# Minibinder design against a DUF302 domain-containing protein

The starting design was a 72-residue minibinder that laid its strands and loops across the helices of a DUF302 domain-containing protein from unclassified Candidatus Rokubacteria. Nothing was assayed; all structures and effects on binding were model predictions.

Target: MLFRSEESSRSLSVEEVYRTTVERIEEAAEEASAPDWDGYGGLPVTSPTIAQAFALVALLPSALPAPDVSAHPDGELAFEWDLGPRRLLTVSVNDAGRLSYAALMGHTRLYGSEHLLDALPEPITLALRKLFAAQA

Starting binder: MISLEQLDISEEEAEELLEEYSKAAGVPKLSISKLDSSKGAMLYQFEVDGKNVSIWVIPKGEKRYRVYIVTR

Here is the predicted structure of the unmutated complex.
């Protein structure tokens, strides 16, 4: 009981991954806030999609560098960790909470789609671990 | 089912908001980290009536905060 409240109600110290990622979500959503935002009929990023992006950020390990964040013409938000040739993870999220992910890890490729729940899907956690293994 | 609320509020309003969620979640106020405008972003997580509530609190200077409340 004593540790439940402290463990279930927490604040994070200054972790650049969270502040920077939140700022990038704000910027991408603002850029994609209107119909036709990309000049080619791009759909706006809607409030539910932004909420799903924040939910994803809350699940990220705190030791990661902040991803690039961009809007897609279909109205999704995409998160990208690009560490160079063949070292890439992209995760996109839609308004319904579907994650679509693609990873390049040397000669290994990983693709998939899963529903965002209370934890990062294991394939995404694995990809992050493999991409940032040098930090071990 | 997921919802987002965005607020631009004072420090006092942010403290009141967190106290309200703390009470609703059955969490003692003393166990919640205090607001610190020197931090980059603060994340508070509660469980209220079986739903997960994440509250992002982002200092914007001059004792103003951007707050995002994500309920899922």
């Amino acid at each position: 009981m004593l540790f439940r409240s402290e463990e279930s109600s927490r604040s994070l110290s200054v972790e650049e991954v969270y502040r920077t990622t939140v700022e990038r979500i704000e910027e991408a959503a603002e850029e994609a806030s209107a119909p036709d935002w990309d000049g080619y009929g791009g759909l706006p990023v809607t409030s539910p999609t932004i909420a799903q992006a924040f939910a994803l950020v809350a699940l990220l390990p705190s030791a990661l560098p902040a991803p690039d964040v961009s809007a897609h013409p279909d109205g999704e938000l995409a998160f990208e960790w690009d560490l160079g040739p063949r070292r890439l993870l992209t995760v996109s999220v839609n308004d319904a909470g579907r994650l679509s992910y693609a990873a390049l890890m040397g000669h290994t490729r990983l693709y998939g789609s899963e529903h965002l729940l209370d934890a990062l899907p294991e394939p995404i956690t694995l990809a992050l671990r493999k991409l940032f293994a040098a930090q071990a | 089912m997921i919802s987002l609320e965005q607020l631009d509020i004072s420090e006092e309003e942010a403290e009141e908001l967190l106290e309200e969620y703390s009470k609703a979640a059955g969490v003692p106020k003393l166990s919640i980290s205090k607001l610190d405008s020197s931090k980059g972003a603060m994340l508070y997580q509660f469980e209220v009536d079986g739903k997960n509530v994440s509250i992002w609190v982002i200092p914007k200077g001059e004792k103003r905060y951007r707050v995002y409340i994500v309920t899922r």

Binder I2, L4, W56, I58, Y68 and V70 covered a largely nonpolar surface that included target V22, A51, F54 and A58. Binder K60 and R66 formed salt bridges with target E26, binder R72 paired with target D118, and the backbone of binder G40 hydrogen-bonded to target R19.

All replacements were in the binder. Each trial was built on and compared with the reference, the best design up to that point.

## The loops and strands facing the target helices

Trial 1 made G40->I/S54->T/Y68->D. G40 had bonded to target R19, S54 had no stable partner, and Y68 had hydrogen-bonded to target E26 while resting against F54. With these replacements, binding was predicted to be far poorer, and the binder could not be placed reliably. Aspartate may have been repelled by target E26 while also giving up the ring's packing, though its effect was not isolated.

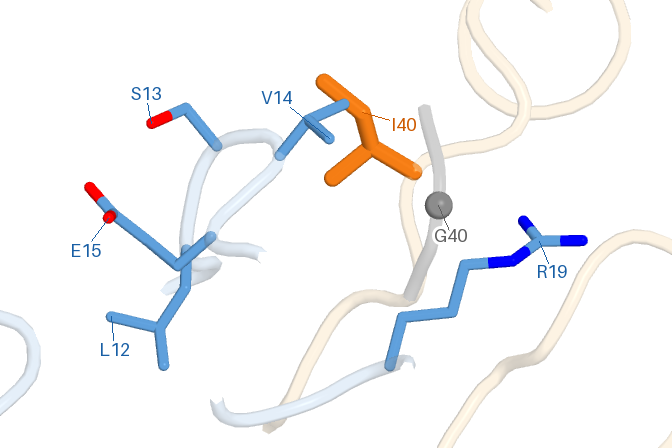
G40->I, overlaid on the earlier pose near target L12, S13, V14, E15 and R19, with the old residue gray, the new one orange and the target blue. These views use one predicted model apiece and draw its polar contacts as dashes; a bond that most other predictions lack is treated as absent in the text.

Trial 2 introduced I2->V/A41->M/R72->M. I2 had touched target P48, A51 and Q52, and A41 had touched target R19. Besides its salt bridge, R72 had lain against target A55 and bonded to the L117 backbone. The computed outcome was a decline in binding. In a shifted pose, M41 reached target V14, R19 and V22, but V2 kept only target A51 and M72 only target A55. Those losses probably outweighed the gain.

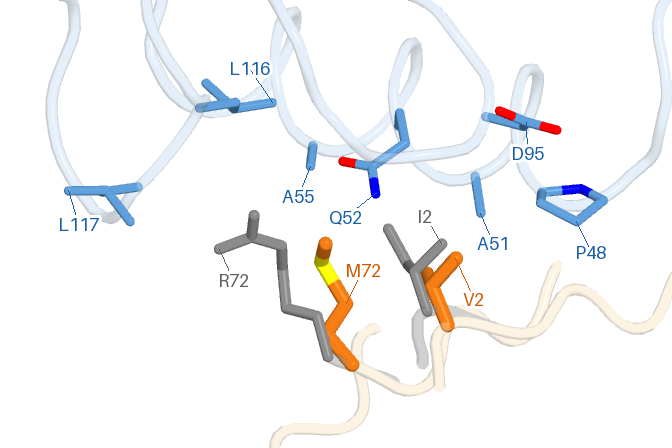
I2->V and R72->M near target P48, A51, Q52, A55 and L117.

Trial 3, I2->H/L43->M, replaced the isoleucine on target P48, A51 and Q52 and the leucine on target L12 and A58. The pair was predicted to weaken binding greatly. H2 hydrogen-bonded to target Q52 but left the other two residues, and M43 found no lasting contact. A polar bond was apparently a poor exchange for nonpolar packing.

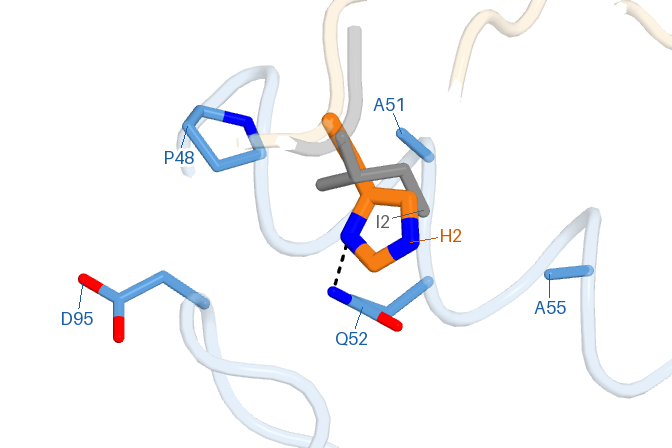
I2->H beside target P48, A51 and Q52.

Trial 4 made M42->E/K60->R. M42 had grazed target L12, and K60 had paired with target E26. Afterwards, the modelled complex showed impaired binding. R60 retained the salt bridge, E42 had no regular partner, and the pose moved, separating binder K39 from target V14. These small differences did not clearly explain the decline.

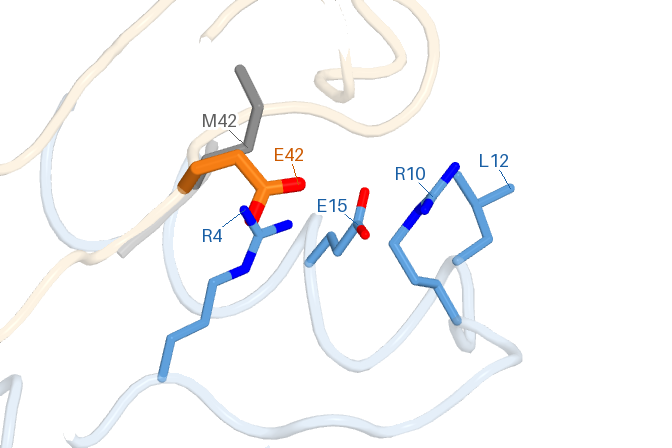
M42->E with target R4, R10, L12 and E15.

Trial 5, L4->R/R72->Y, replaced the leucine on target I50, A51 and F54 and the arginine at target A55, L117 and D118. Binding was expected to be much poorer, and no dependable pose emerged. Placing a charge against the nonpolar patch was plausibly costly, although the tyrosine may also have contributed.

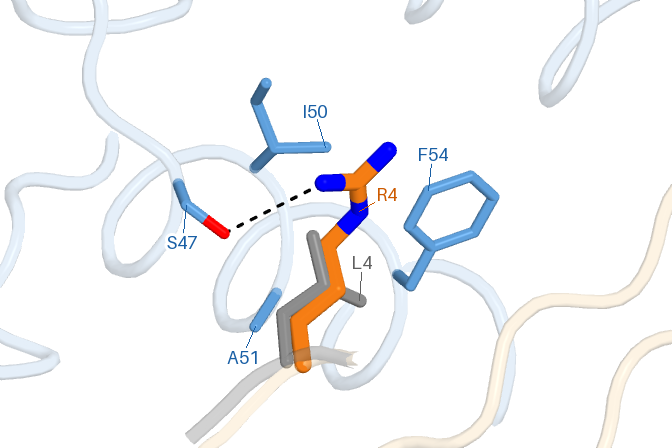
L4->R with target S47, I50, A51 and F54.

Trial 6 introduced I2->W/L4->F/G40->M. I2 and L4 had shared the patch around target A51, while G40 had bonded to target R19. The predicted result was a steep decline in binding. W2 lay on target A51 and A55, F4 added target S47, and M40 kept the backbone bond while reaching target S13 and V14. However, the binder moved and its L43 left target A58, suggesting that the extra bulk disturbed the wider fit.

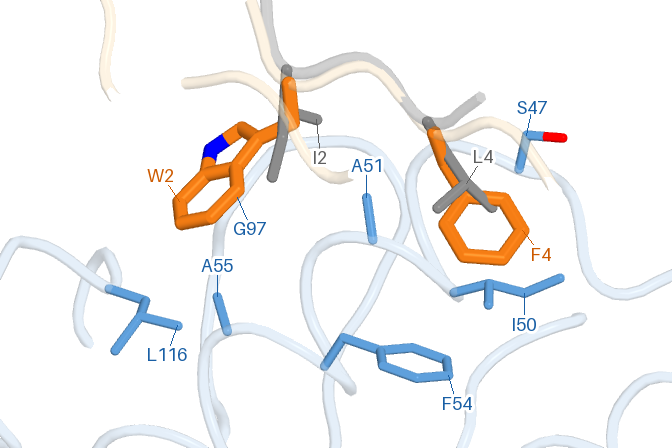
I2->W and L4->F near target S47, I50, A51, F54 and A55.

Trial 7, G40->T/R72->L, changed the residues bonded to target R19 and to target L117 and D118. The screen predicted weaker binding. T40 only brushed the target, and L72 retained just target A55. The shifted pose gained a backbone bond between binder A41 and target V14, but this apparently did not repay the lost polar contacts.

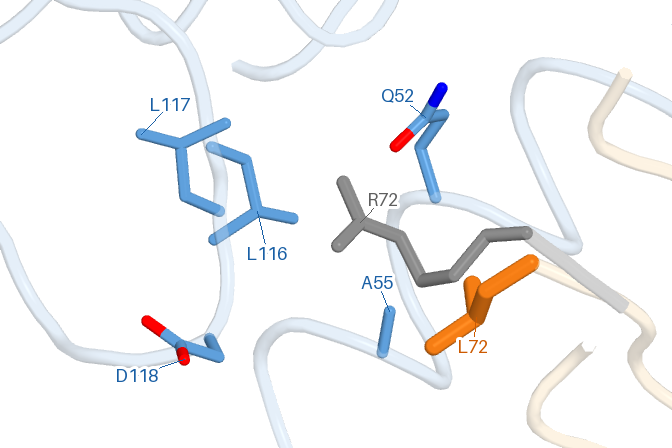
R72->L near target A55, L116, L117 and D118.

Trial 8 made A41->V/I58->L, at residues that had rested on target R19 and V22, respectively. Following these replacements, the complex showed improved predicted binding and became the reference. V41 met target Y18, while L58 stayed on target V22. Modest changes in nonpolar size and shape probably suited this helix, though neither replacement was tested alone.

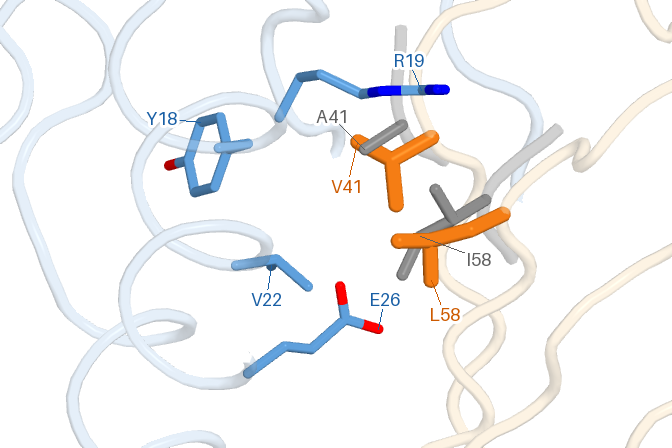
A41->V and I58->L against target Y18, R19, V22 and E26.

## The target's D118 loop and nearby helices

Trial 9 applied K39->V/R72->F to the new reference, where K39 had no persistent contact and R72 still engaged target A55, L117 and D118. Binding was expected to be far poorer. V39 touched target E15 and bonded through its backbone to target R19, while F72 lay against target A55, L59 and D118. The ring could not reproduce arginine's polar bonds, and the accompanying shift, which took binder I2 off target P48 and binder V70 off target A51, may have added to the cost.

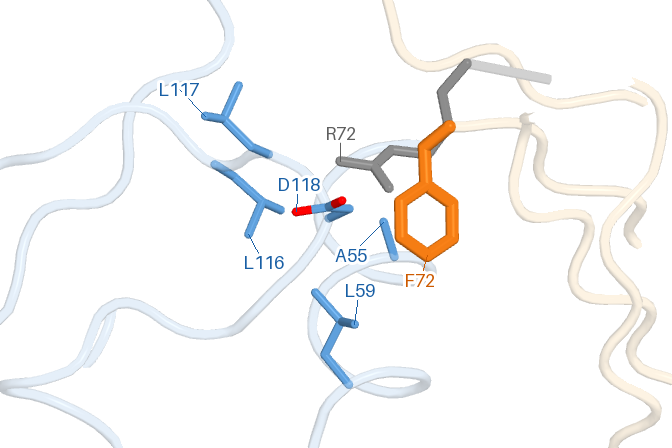
R72->F among target A55, L59, L116, L117 and D118.

Trial 10 introduced S31->P/L58->K/R72->I. S31 had no steady partner by then, L58 had covered target V22, and R72 had held the target's D118 loop. The computed outcome was a drop in binding. The pose shifted, P31 stayed unengaged, K58 paired with target E26, and I72 kept only target A55. Another bridge to an already paired glutamate was perhaps worth less than the contacts surrendered.

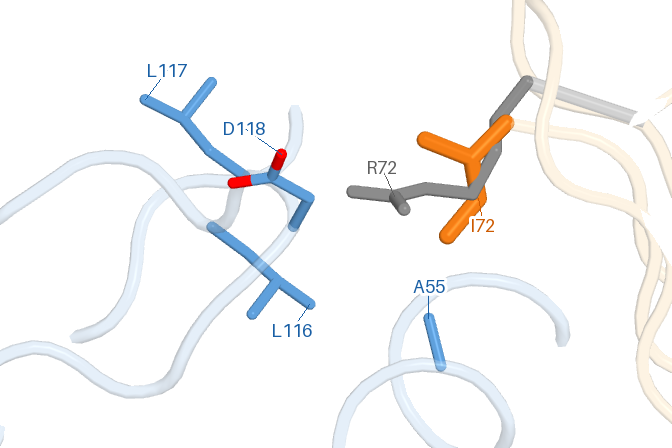
R72->I beside target A55, L116, L117 and D118.

Trial 11 made F46->A/Y68->F/R72->Y. F46 had no stable target contact, Y68 had engaged target E26 and F54, and R72 had bridged to target D118. The combination was predicted to weaken binding sharply and gave no trustworthy pose. Losing the hydroxyl at position 68 and the charge at 72 could have hurt, as could removing a large side chain from the binder's own fold.

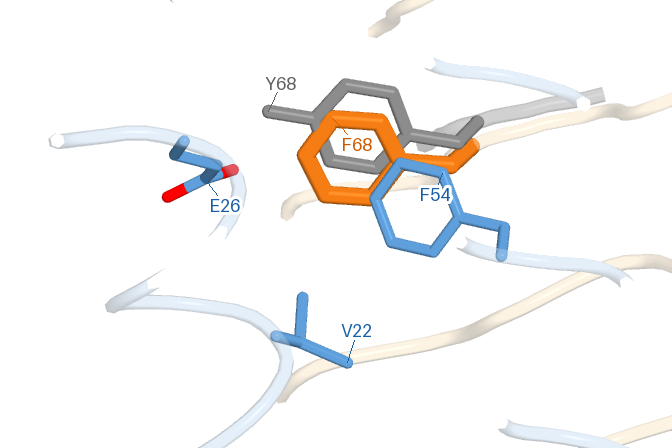
Y68->F with target V22, E26 and F54.

Trial 12, F46->Y/R72->N, again replaced the unengaged phenylalanine and the arginine at target A55, L117 and D118. The modelled complex showed essentially unchanged binding, so the reference stayed. Y46 skimmed target S9 and N72 had no lasting partner. Binder L30 gained target S11, and binder V41 formed a backbone bond with target V14. Arginine was thus dispensable in this setting, possibly because these contacts compensated or because a small polar residue was tolerated near the acidic loop.

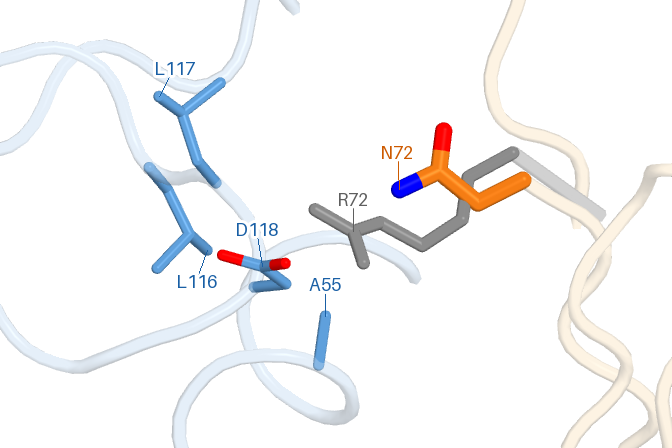
R72->N near target A55, L116, L117 and D118.

## The interface rim and surrounding positions

Trial 13 made K29->A/Y44->Q/N52->K. Neither K29 nor Y44 had a regular target contact, and N52 only grazed target D118 in the reference. With these replacements, binding was predicted to be better, and all three were carried forward. A29 and Q44 remained unengaged, but K52 formed a salt bridge with target D118, and binder K39 met target E16 in the shifted pose. Charge pairing was a plausible reason, although the lysine's share was not isolated.

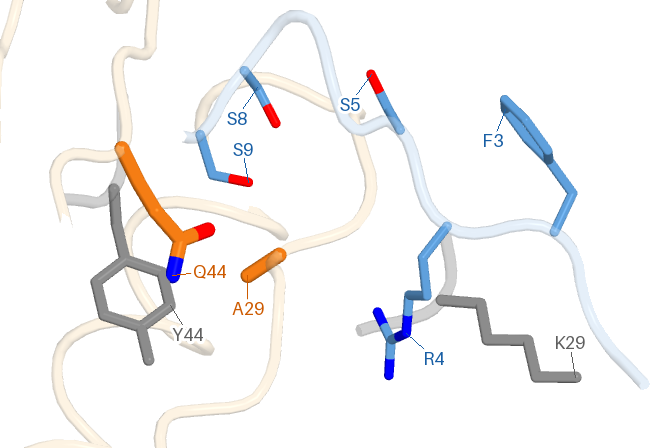
Y44->Q and K29->A with target F3, R4, S5, S8 and S9.

Trial 14 introduced I32->T/R64->K at positions without persistent target contacts. The predicted outcome was a decline in binding. Neither new residue engaged the target either, so the contacts offered no explanation.

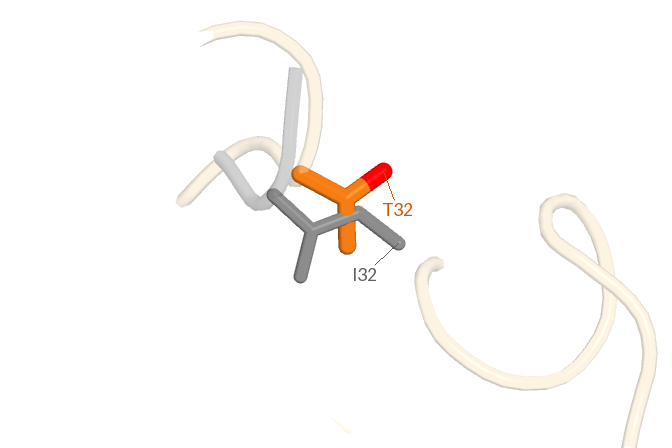
I32->T, with the old binder overlaid on the new pose and no target residue close enough to draw.

Trial 15, E20->K/S54->N, changed a helix residue and a strand residue, both lacking stable target partners. It was predicted to leave binding about the same and was not retained. N54 lightly touched target A58. Binder P59 gained packing against target R19 as binder L58 lost it, and binder L4 left target F54, changes that may have roughly cancelled.

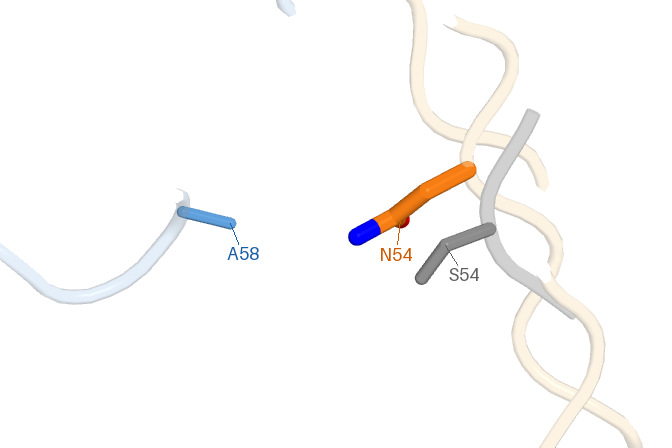
S54->N beside target A58.

Trial 16 made E20->K/P59->V. E20 had no regular target contact, while the backbone of P59 had bonded to target R19. Afterwards, the complex showed comparable computed binding, and the reference was kept. V59 preserved the bond, presumably because it did not require a proline side chain.

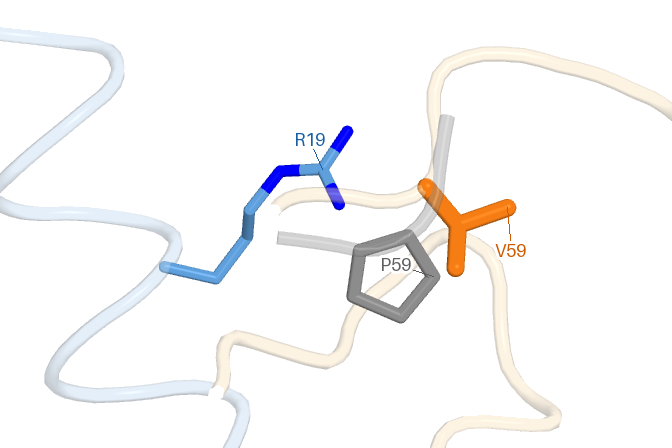
P59->V beside target R19.

## The whole interface

The best design came from trial 13 and carried K29->A/A41->V/Y44->Q/N52->K/I58->L. It was predicted to bind far better than the start, with a confidently modelled interface.

Final binder: MISLEQLDISEEEAEELLEEYSKAAGVPALSISKLDSSKGVMLQQFEVDGKKVSIWVLPKGEKRYRVYIVTR

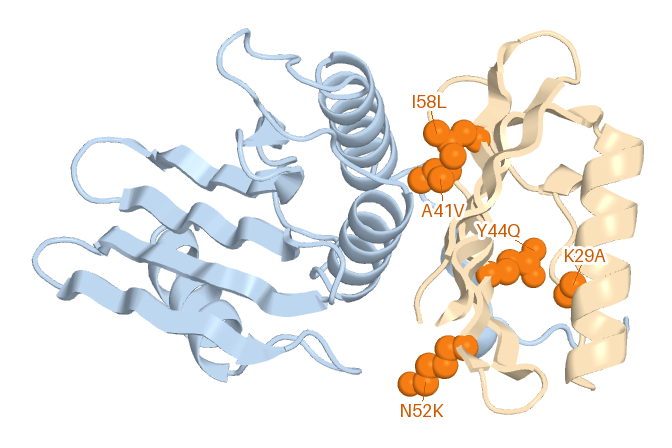
The final complex, with the target pale blue, the binder pale orange and side chains differing from the start as orange spheres.

The predictions favored a closely fitted nonpolar center. Binder I2, L4 and V70 supplied aliphatic side chains around target A51 and F54, and binder L43 covered target A58. Binder W56 and Y68 laid rings against target F54, while binder V41 and L58 fitted the helix bearing target Y18, R19 and V22. W56 and V70 were never varied, so their roles were inferred from contacts alone.

Around that center, the predictions favored positive charges facing the target's acids: binder K60 and R66 at target E26, supported by the hydroxyl of binder Y68, and binder K52 and R72 at target D118. They also favored keeping glycine at binder position 40, with its backbone bonded to target R19.

They disfavored designs with polar or bulky residues at binder positions 2 and 4, larger residues at 40, lysine at 58, loss of tyrosine at 68, or nonpolar or aromatic residues at 72. Because replacements always came in groups, these were patterns across trials, not isolated effects. New local contacts were often not enough when existing ones were lost.